# Fitting a helical minibinder to a dirigent protein

A protein surface that mixes aromatic rings with charges and exposed backbone poses a chemical problem. A binder has to cover the rings without crowding them, while finding partners for the polar groups it shields from water. Here that surface belongs to a dirigent protein from Myrtoideae, and the binder is a three-helix design of 64 residues. Every structure and binding outcome described below is a computational prediction, not a measurement.

Target sequence: MPRKEKLTHLHFFWHDIFTGPNLSAVIIVSPKSNSFAFFGSVSVINDALTIGPDLSSGIIGRAQGLYLSASQEEIAALMAMNLVFTEGEYKGSTLTMLRRNTIFMKVREMPVIGRTSSFRFARGYVHVRTYQFDPKTGLTVVEYDAFNRFQSQLNGANFSREVIKWDRYED

Starting binder: MMTKQQKAVYAGIMLIEIAAYFMDSGQDAEEAIEAVEDIAEEHKDNKNVQRIAKEVKEFIKKNQ

In silico complex, binder last:
């Protein structure tokens, strides 16, 4: 049975800064000197989310979590973070992301594994693409498109996905 | 102040980001490879930086 869905779209920019007086990322565990591909390194991040690609364009939230080297056989990292919105329609709400990063990825989609408040009954996904990168400083700006769907029906127990597309009834 | 090992870890992260930016922006492969080689030159004595640099260069060449 088809259900009505409401699609919402958030568009924002993530800024990773690990040098200088305004850094928002720091290594908290250093890898052993003989580790493969820095296995065992752990960094903490508290990176700004902004409306536009310029850091001064207005902060709308923070990405808070971990970036860590988690493979002994290939070059791969784990990113685990909460996107915490502090301004706008979704203020007070979070999306929780957990993703394995490798250098072989062409299109980067971030799995959403948790949601709170405004996103509680939504399903969706996040696309990312590196918008700007300075190889001298490592300053990185990543463009995020977060898509959320609600199913508005049958009362509070609903969740939503791209219904028609590829899944059985509940996606 | 970062230690030498911490600088090398960040060098590895930057190398991976070069690959991501190359794919996402359409940056010229020669420019991307030059950036990889600059980072590798700064960390000649670090085997992990050299390993990651080699794999990123191979990735860029394969996808140009």
């Amino acid at each position: 049975m088809p259900r009505k869905e409401k699609l919402t779209h958030l568009h924002f920019f993530w800024h990773d800064i690990f040098t200088g007086p305004n850094l928002s990322a720091v290594i908290i565990v250093s890898p052993k000197s003989n580790s493969f591909a820095f296995f065992g390194s752990v960094s903490v991040i508290n990176d700004a989310l902004t409306i536009g690609p310029d850091l001064s364009s207005g902060i709308i939230g923070r990405a808070q979590g971990l970036y860590l080297s988690a493979s002994q056989e290939e070059i791969a990292a784990l990113m685990a973070m909460n996107l915490v919105f502090t301004e706008g329609e979704y203020k007070g709400s979070t999306l929780t992301m957990l993703r394995r990063n490798t250098i072989f990825m062409k299109v980067r989609e971030m799995p959403v594994i948790g949601r709170t408040s405004s996103f509680r009954f939504a399903r969706g996904y996040v696309h990312v693409r590196t918008y700007q990168f300075d190889p001298k400083t490592g300053l990185t700006v990543v463009e995020y498109d977060a898509f959320n769907r609600f199913q508005s029906q049958l009362n509070g127990a609903n969740f939503s996905r791209e219904v028609i597309k590829w899944d059985r009834y509940e996606d | 102040m970062m230690t030498k090992q911490q600088k090398a870890v960040y060098a590895g992260i930057m190398l991976i980001e070069i690959a991501a930016y190359f794919m996402d922006s359409g940056q010229d492969a020669e420019e991307a490879i030059e950036a990889v080689e600059d980072i590798a030159e700064e960390h000649k004595d670090n085997k992990n930086v050299q390993r990651i640099a080699k794999e990123v260069k191979e990735f860029i060449k394969k996808n140009q």

Each variant is made from the best design so far, called the parent, and is compared with it. Replacements are always in the binder, and the parent changes only where stated.

## Helix 1 and the loop before helix 3

The first variant is A19H, at a helix 1 alanine with no steady target contact. Versus the parent, A19H is predicted to bind far worse. The histidine hydrogen-bonds to the backbone of target Ile103 and touches Phe104, but binder Val49 and Glu55 lose contact with target Phe38 and Ile75, respectively. The bulky ring may push helix 3 out of position.

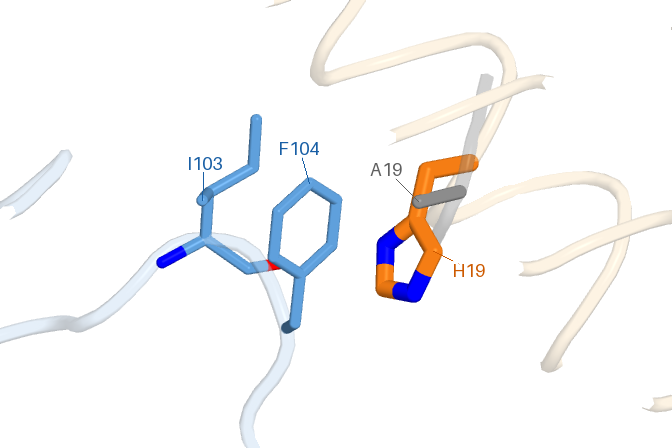
A19H beside target Ile103 and Phe104, with the old side chain in gray, the new one in orange and target residues in blue. Dashes in these pictures mark polar contacts in a single prediction; the text counts only contacts that most of the models share.

Next come V9T and N46Y. Binder Val9 rests against target Ile27, Pro31 and Phe38, while loop residue Asn46 only grazes Phe38. The pair yields a looser binder in the model. Thr9 loses target Pro31, Tyr46 finds no steady partner, and binder Asn48 lets go of target Ala37. A hydroxyl may suit this nonpolar patch poorly, though either replacement could be responsible.

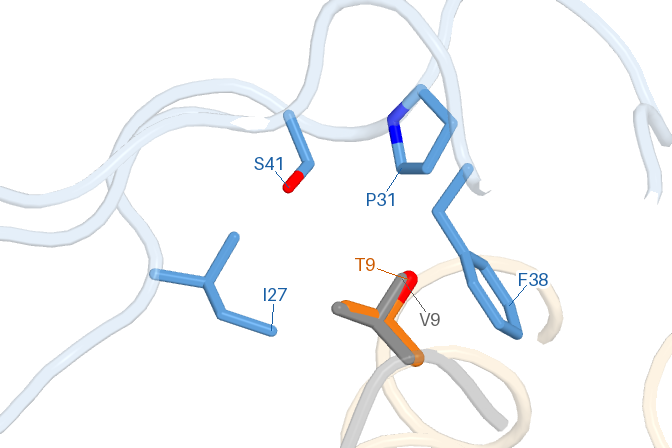
V9T with target Ile27, Pro31, Phe38 and Ser41.

N46Y is now combined with Y21F, at a binder tyrosine lying along target Thr130 through Phe133. Together they make predicted binding weaker. Phe21 keeps the same neighbors and Tyr46 again has none, while binder Tyr10 and Asn48 lose their hydrogen bonds to the target backbone. Suspicion falls on the shared N46Y, but it is never tested alone.

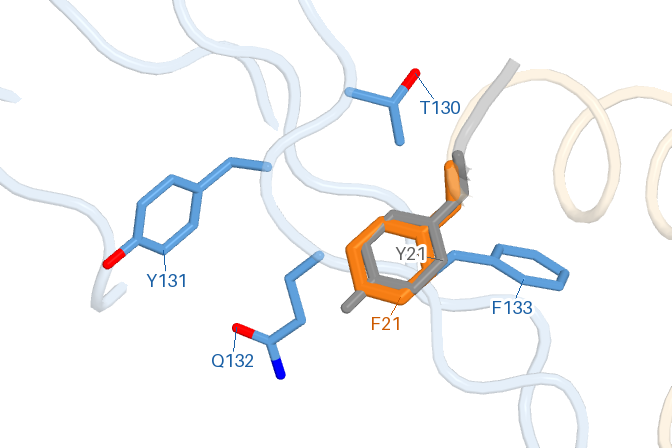
Y21F along target Thr130, Tyr131, Gln132 and Phe133.

## Around target Phe18

Y10N and M23R both lie in helix 1. Tyr10 touches target Phe18 and Ile27 and hydrogen-bonds to the Ile27 backbone, while Met23 just brushes target Lys106. This variant's predicted engagement with the target intensifies, and it becomes the parent.

Asn10 lies against target Phe18 and bonds to its backbone, and binder Ile13 now reaches that ring too. Arg23 bonds to the backbone of target Met105, despite sitting against the like charge of Arg108. Backbone groups are useful anchors because they move less than side chains. Either new bond may help, and the credit cannot be divided.

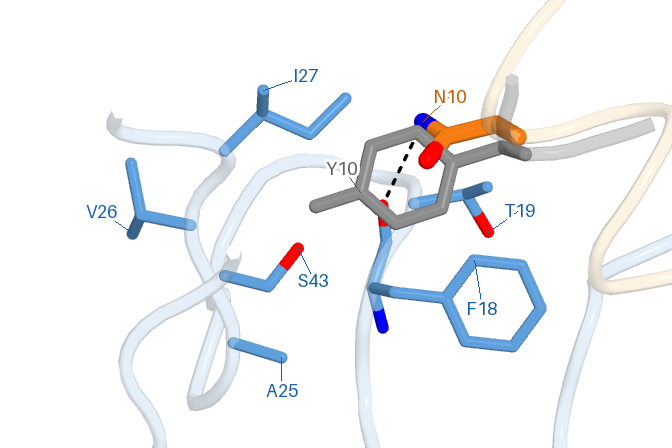
Y10N near target Phe18, Thr19 and Ile27.

M14S shortens a binder methionine that spans target Phe18 and Phe133. Versus the new parent, it is predicted to bind about equally well. Ser14 retains only Phe133, and binder Ala35 parts from target Pro135, so these lost contacts appear dispensable.

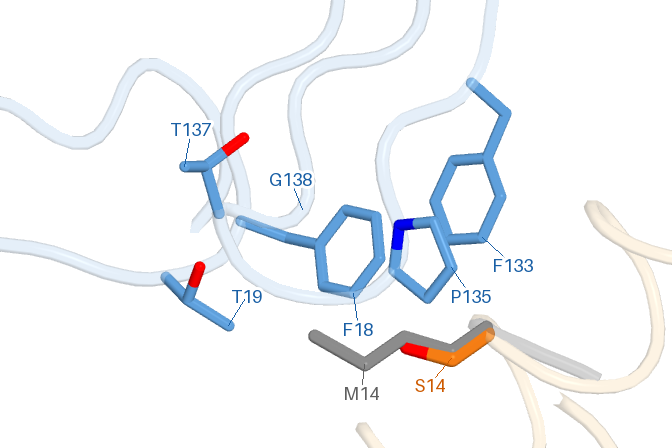
M14S near target Phe18, Phe133 and Pro135.

M14H changes the same methionine, together with N46V at the loop asparagine skimming target Phe38. Applied to this binder, they yield a far looser predicted complex. His14 touches target Phe18 and Gly138 but not Phe133, and Val46 makes no steady contact. Binder Gln5, Asn48 and Val49 all lose packing. Since serine is tolerated at 14, the likelier causes are the rigid histidine ring or the altered loop.

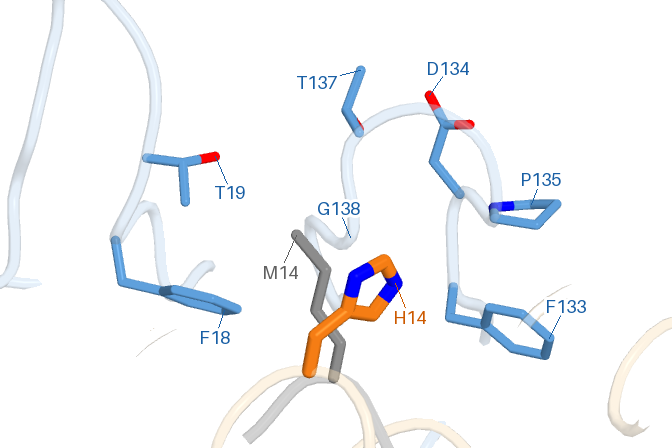
M14H among target Phe18, Phe133 and Gly138.

N10D and E55R each alter a charge. Binder Asn10 bonds to the backbone of target Phe18, and Glu55 in helix 3 leans on target Ile75. The pair makes modelled binding much weaker. Asp10 touches target Phe18 and Thr19 without that bond, Arg55 adds target Phe104, and binder Val49 leaves Phe38. Aspartate cannot donate a hydrogen bond as an amide can, which may matter, although E55R could also contribute.

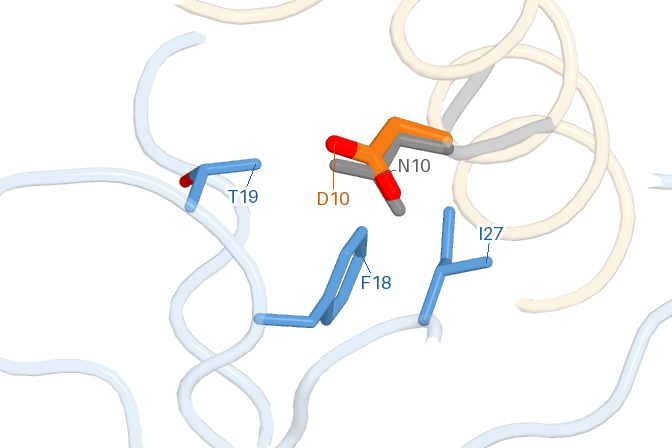
N10D beside target Phe18, Thr19 and Ile27.

I13L moves the branch point of a binder side chain that touches target Phe18 and Tyr67. The variant's predicted engagement remains steady. Leucine meets the same rings, which suggests that either aliphatic shape fits.

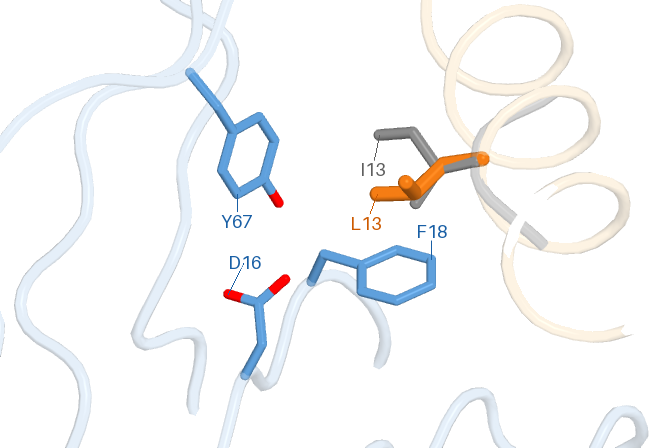
I13L with target Phe18 and Tyr67.

## Target Arg108 and the Phe38 loop

Binder Asp24 forms a salt bridge with target Arg108, touches Arg129 and Thr130, and bonds to the Thr130 backbone. Ile52, in helix 3, contacts target Phe38 and Ile75. Versus the parent, D24E with I52T is predicted to bind worse. Glu24 keeps the salt bridge and backbone bond and adds a bond to the Thr130 side chain, whereas Thr52 loses Phe38. Reduced nonpolar cover is a plausible cause, though the longer acid is not ruled out.

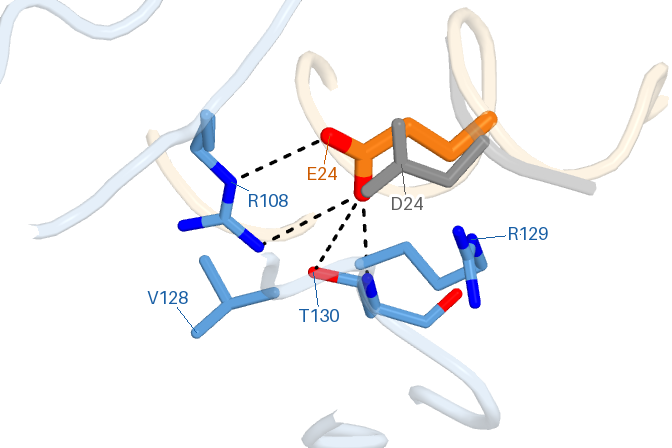
D24E with target Arg108, Arg129 and Thr130.

N48M replaces a helix 3 asparagine that bonds to the backbone of target Ser35 and Ala37 and rests on Ala37 and Phe38. It yields a looser binder in the model. Met48 touches Ser35 and Phe38 but makes neither bond, and binder Ala8 and Val49 lose Phe38. This part of the target loop seems to need a polar partner.

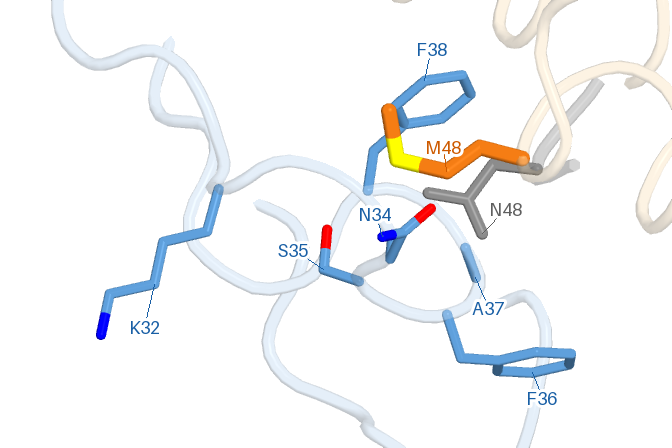
N48M against target Ser35, Ala37 and Phe38.

R51F changes a helix 3 arginine lying against target Phe36. It makes predicted binding essentially no different. The new ring reaches target Ala37 and Ile75 as well as Phe36, showing that extra contact need not bring a computed gain.

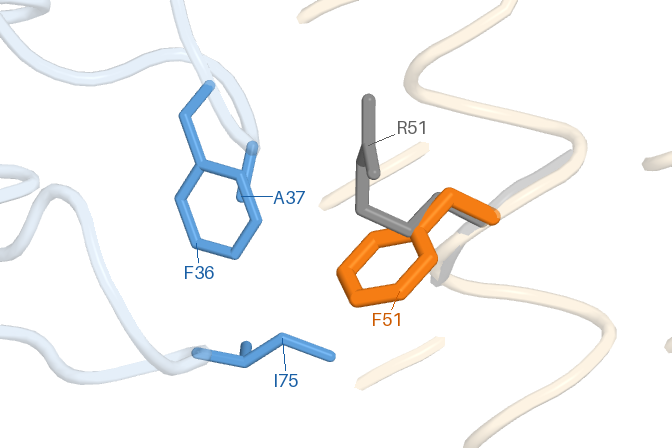
R51F near target Phe36, Ala37 and Ile75.

A8G removes a helix 1 methyl group that touches target Phe38. The variant's engagement is expected to remain steady. Glycine hardly reaches the ring, so that methyl probably contributes little.

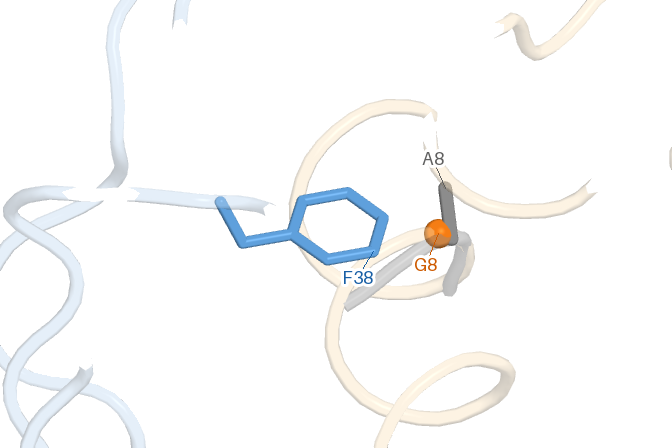
A8G next to target Phe38.

## Both ends of the interface

V9I and I13F enlarge two binder side chains. In this parent, Val9 touches target Ile27, Pro31, Phe38 and Ser41, and Ile13 touches Phe18 and Tyr67. The variant is predicted to bind worse. Ile9 adds target Ser30 and Phe13 keeps the same partners, but binder Gln5 loses its packing on target Pro31. Added bulk at either position may disturb the seating of helix 1.

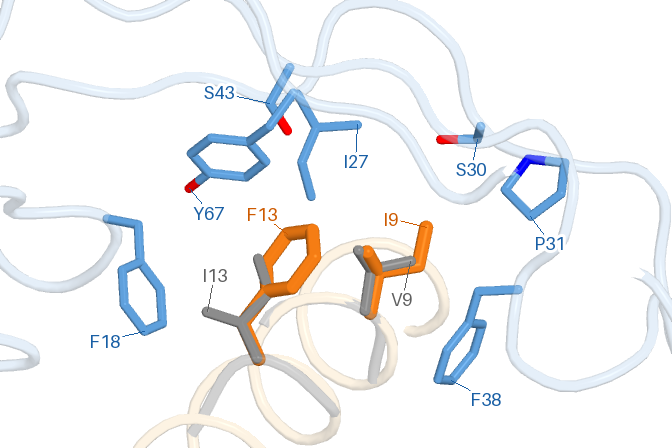
V9I and I13F among target Phe18, Ile27, Pro31, Phe38 and Tyr67.

I18L alters a binder residue touching target Phe133 and Pro135, and D24K reverses the charge paired with target Arg108. Applied together, they yield a far looser predicted complex. Leu18 loses Pro135, and Lys24 gives up the salt bridge and backbone bond, only skimming target Thr130 and Tyr131. Placing lysine near both target Arg108 and binder Arg23 is the likelier problem, though it is not isolated.

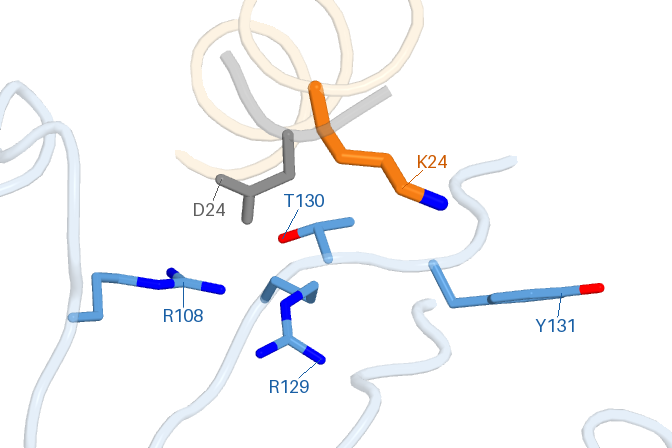
D24K near target Arg108, Thr130 and Tyr131.

A8E and N48Q lengthen the binder alanine beside target Phe38 and the asparagine bonded to target Ser35 and Ala37. They make modelled binding about the same. Glu8 still touches Phe38, while Gln48 keeps the Ser35 bond and the packing but drops the Ala37 bond. Unlike methionine, a longer amide can apparently do enough of asparagine's job.

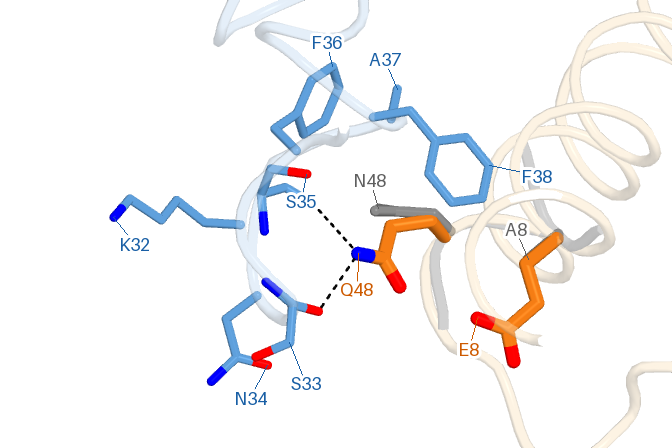
N48Q and A8E beside target Ser35, Ala37 and Phe38.

R51I returns to the binder arginine on target Phe36. The variant's predicted engagement holds level. Isoleucine keeps that contact, and binder Ile52 gains target Ala37. As with phenylalanine, the result suggests that position 51 needs no positive charge.

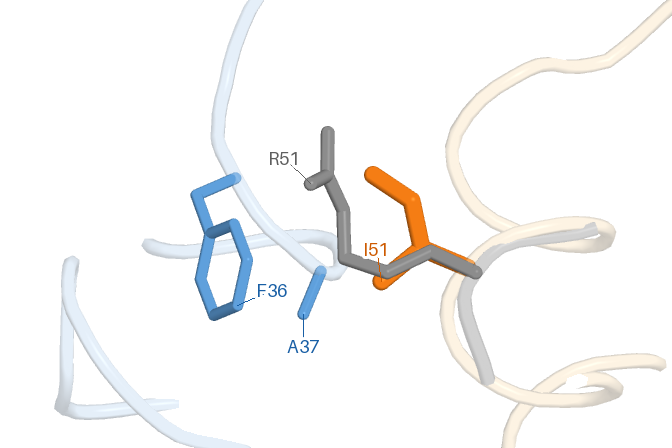
R51I with target Phe36 and Ala37.

## The aromatic face opposite helix 1

E17N replaces a helix 1 glutamate lying against target Phe133 and Thr140. Versus the parent, E17N is predicted to bind better, and it is carried forward. Asn17 touches only Phe133, so new contacts do not explain the gain. Burying a carboxylate without a charged partner is costly, and a neutral amide may ease that penalty.

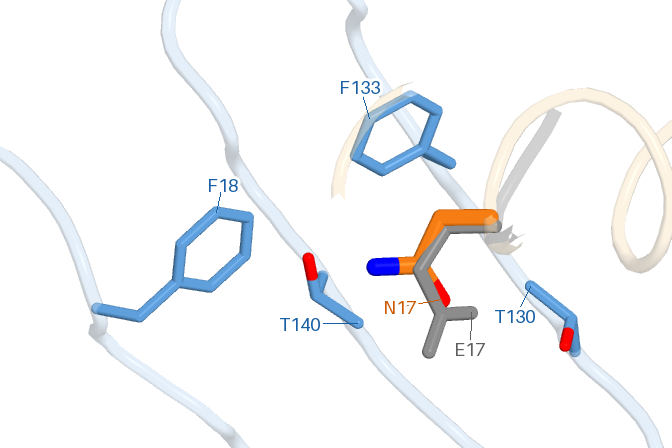
E17N near target Phe133 and Thr140.

I13L is tried on this new parent, where binder Ile13 touches only target Phe18. It yields a binder computed to be about equivalent. Leucine also reaches target Tyr67, but that contact seems to add little.

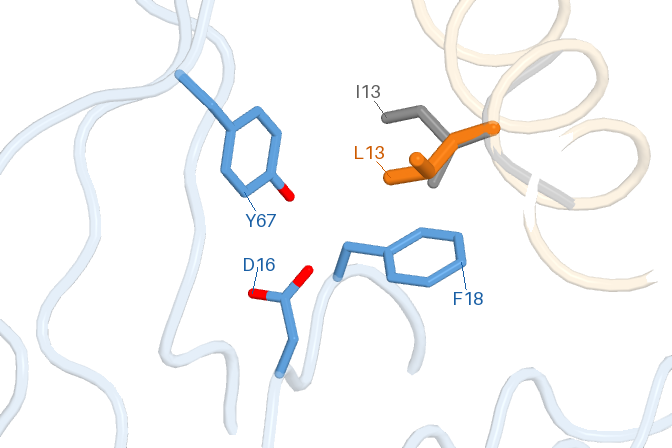
I13L between target Phe18 and Tyr67.

I18Y changes the binder isoleucine on target Phe133 and Pro135, while N48S shortens the asparagine bonded to target Ser35 and Ala37. Together they make predicted binding weaker. Tyr18 keeps its partners, and Ser48 keeps the backbone bonds and adds another to target Phe38, although binder Ala35 loses target Pro135. The contacts offer no clear explanation, and neither replacement can be singled out.

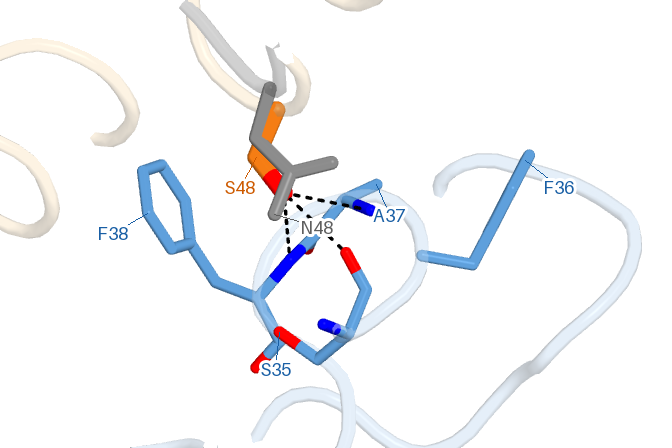
N48S beside target Ser35, Ala37 and Phe38.

## The whole interface

The best design overall carries Y10N, M23R and E17N. It is predicted to bind far better than the starting design, with a confidently modelled interface.

Final binder: MMTKQQKAVNAGIMLINIAAYFRDSGQDAEEAIEAVEDIAEEHKDNKNVQRIAKEVKEFIKKNQ

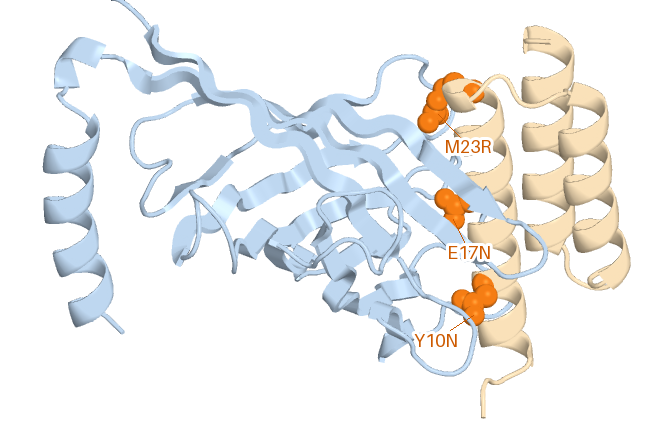
The final complex, with the target in pale blue, the binder in pale orange and side chains that differ from the start as orange spheres.

## What this target wants

The predictions favor a binder that covers the target's aromatic rings with moderately sized side chains and meets its exposed backbone with polar ones. Binder Val9 and Ile52 supply nonpolar cover for target Phe38, isoleucine or leucine at 13 faces Phe18, and Tyr21 lies along target Thr130 through Phe133. Contact between binder Val49 and target Phe38 is worth watching, since every variant that loses it is predicted to bind less well.

Among the binder's polar positions, the models favor neutral Asn17 over glutamate beside target Phe133. They favor Asn10 and Arg23 as a pair, both bonded to the target backbone, along with an acid at 24 facing target Arg108 and an amide at 48 for the Ser35 to Ala37 loop. Binder positions 8 and 51 are permissive, and 14 accepts serine.

The clearest things to avoid, according to the predictions, are histidine at binder position 19 and methionine at 48. Paired replacements also counsel caution about a positive charge at 24, charge changes at 10 and 55, threonine at 9 or 52, added bulk at 9 and 13, histidine at 14, and any change to Ile18 or loop residue Asn46.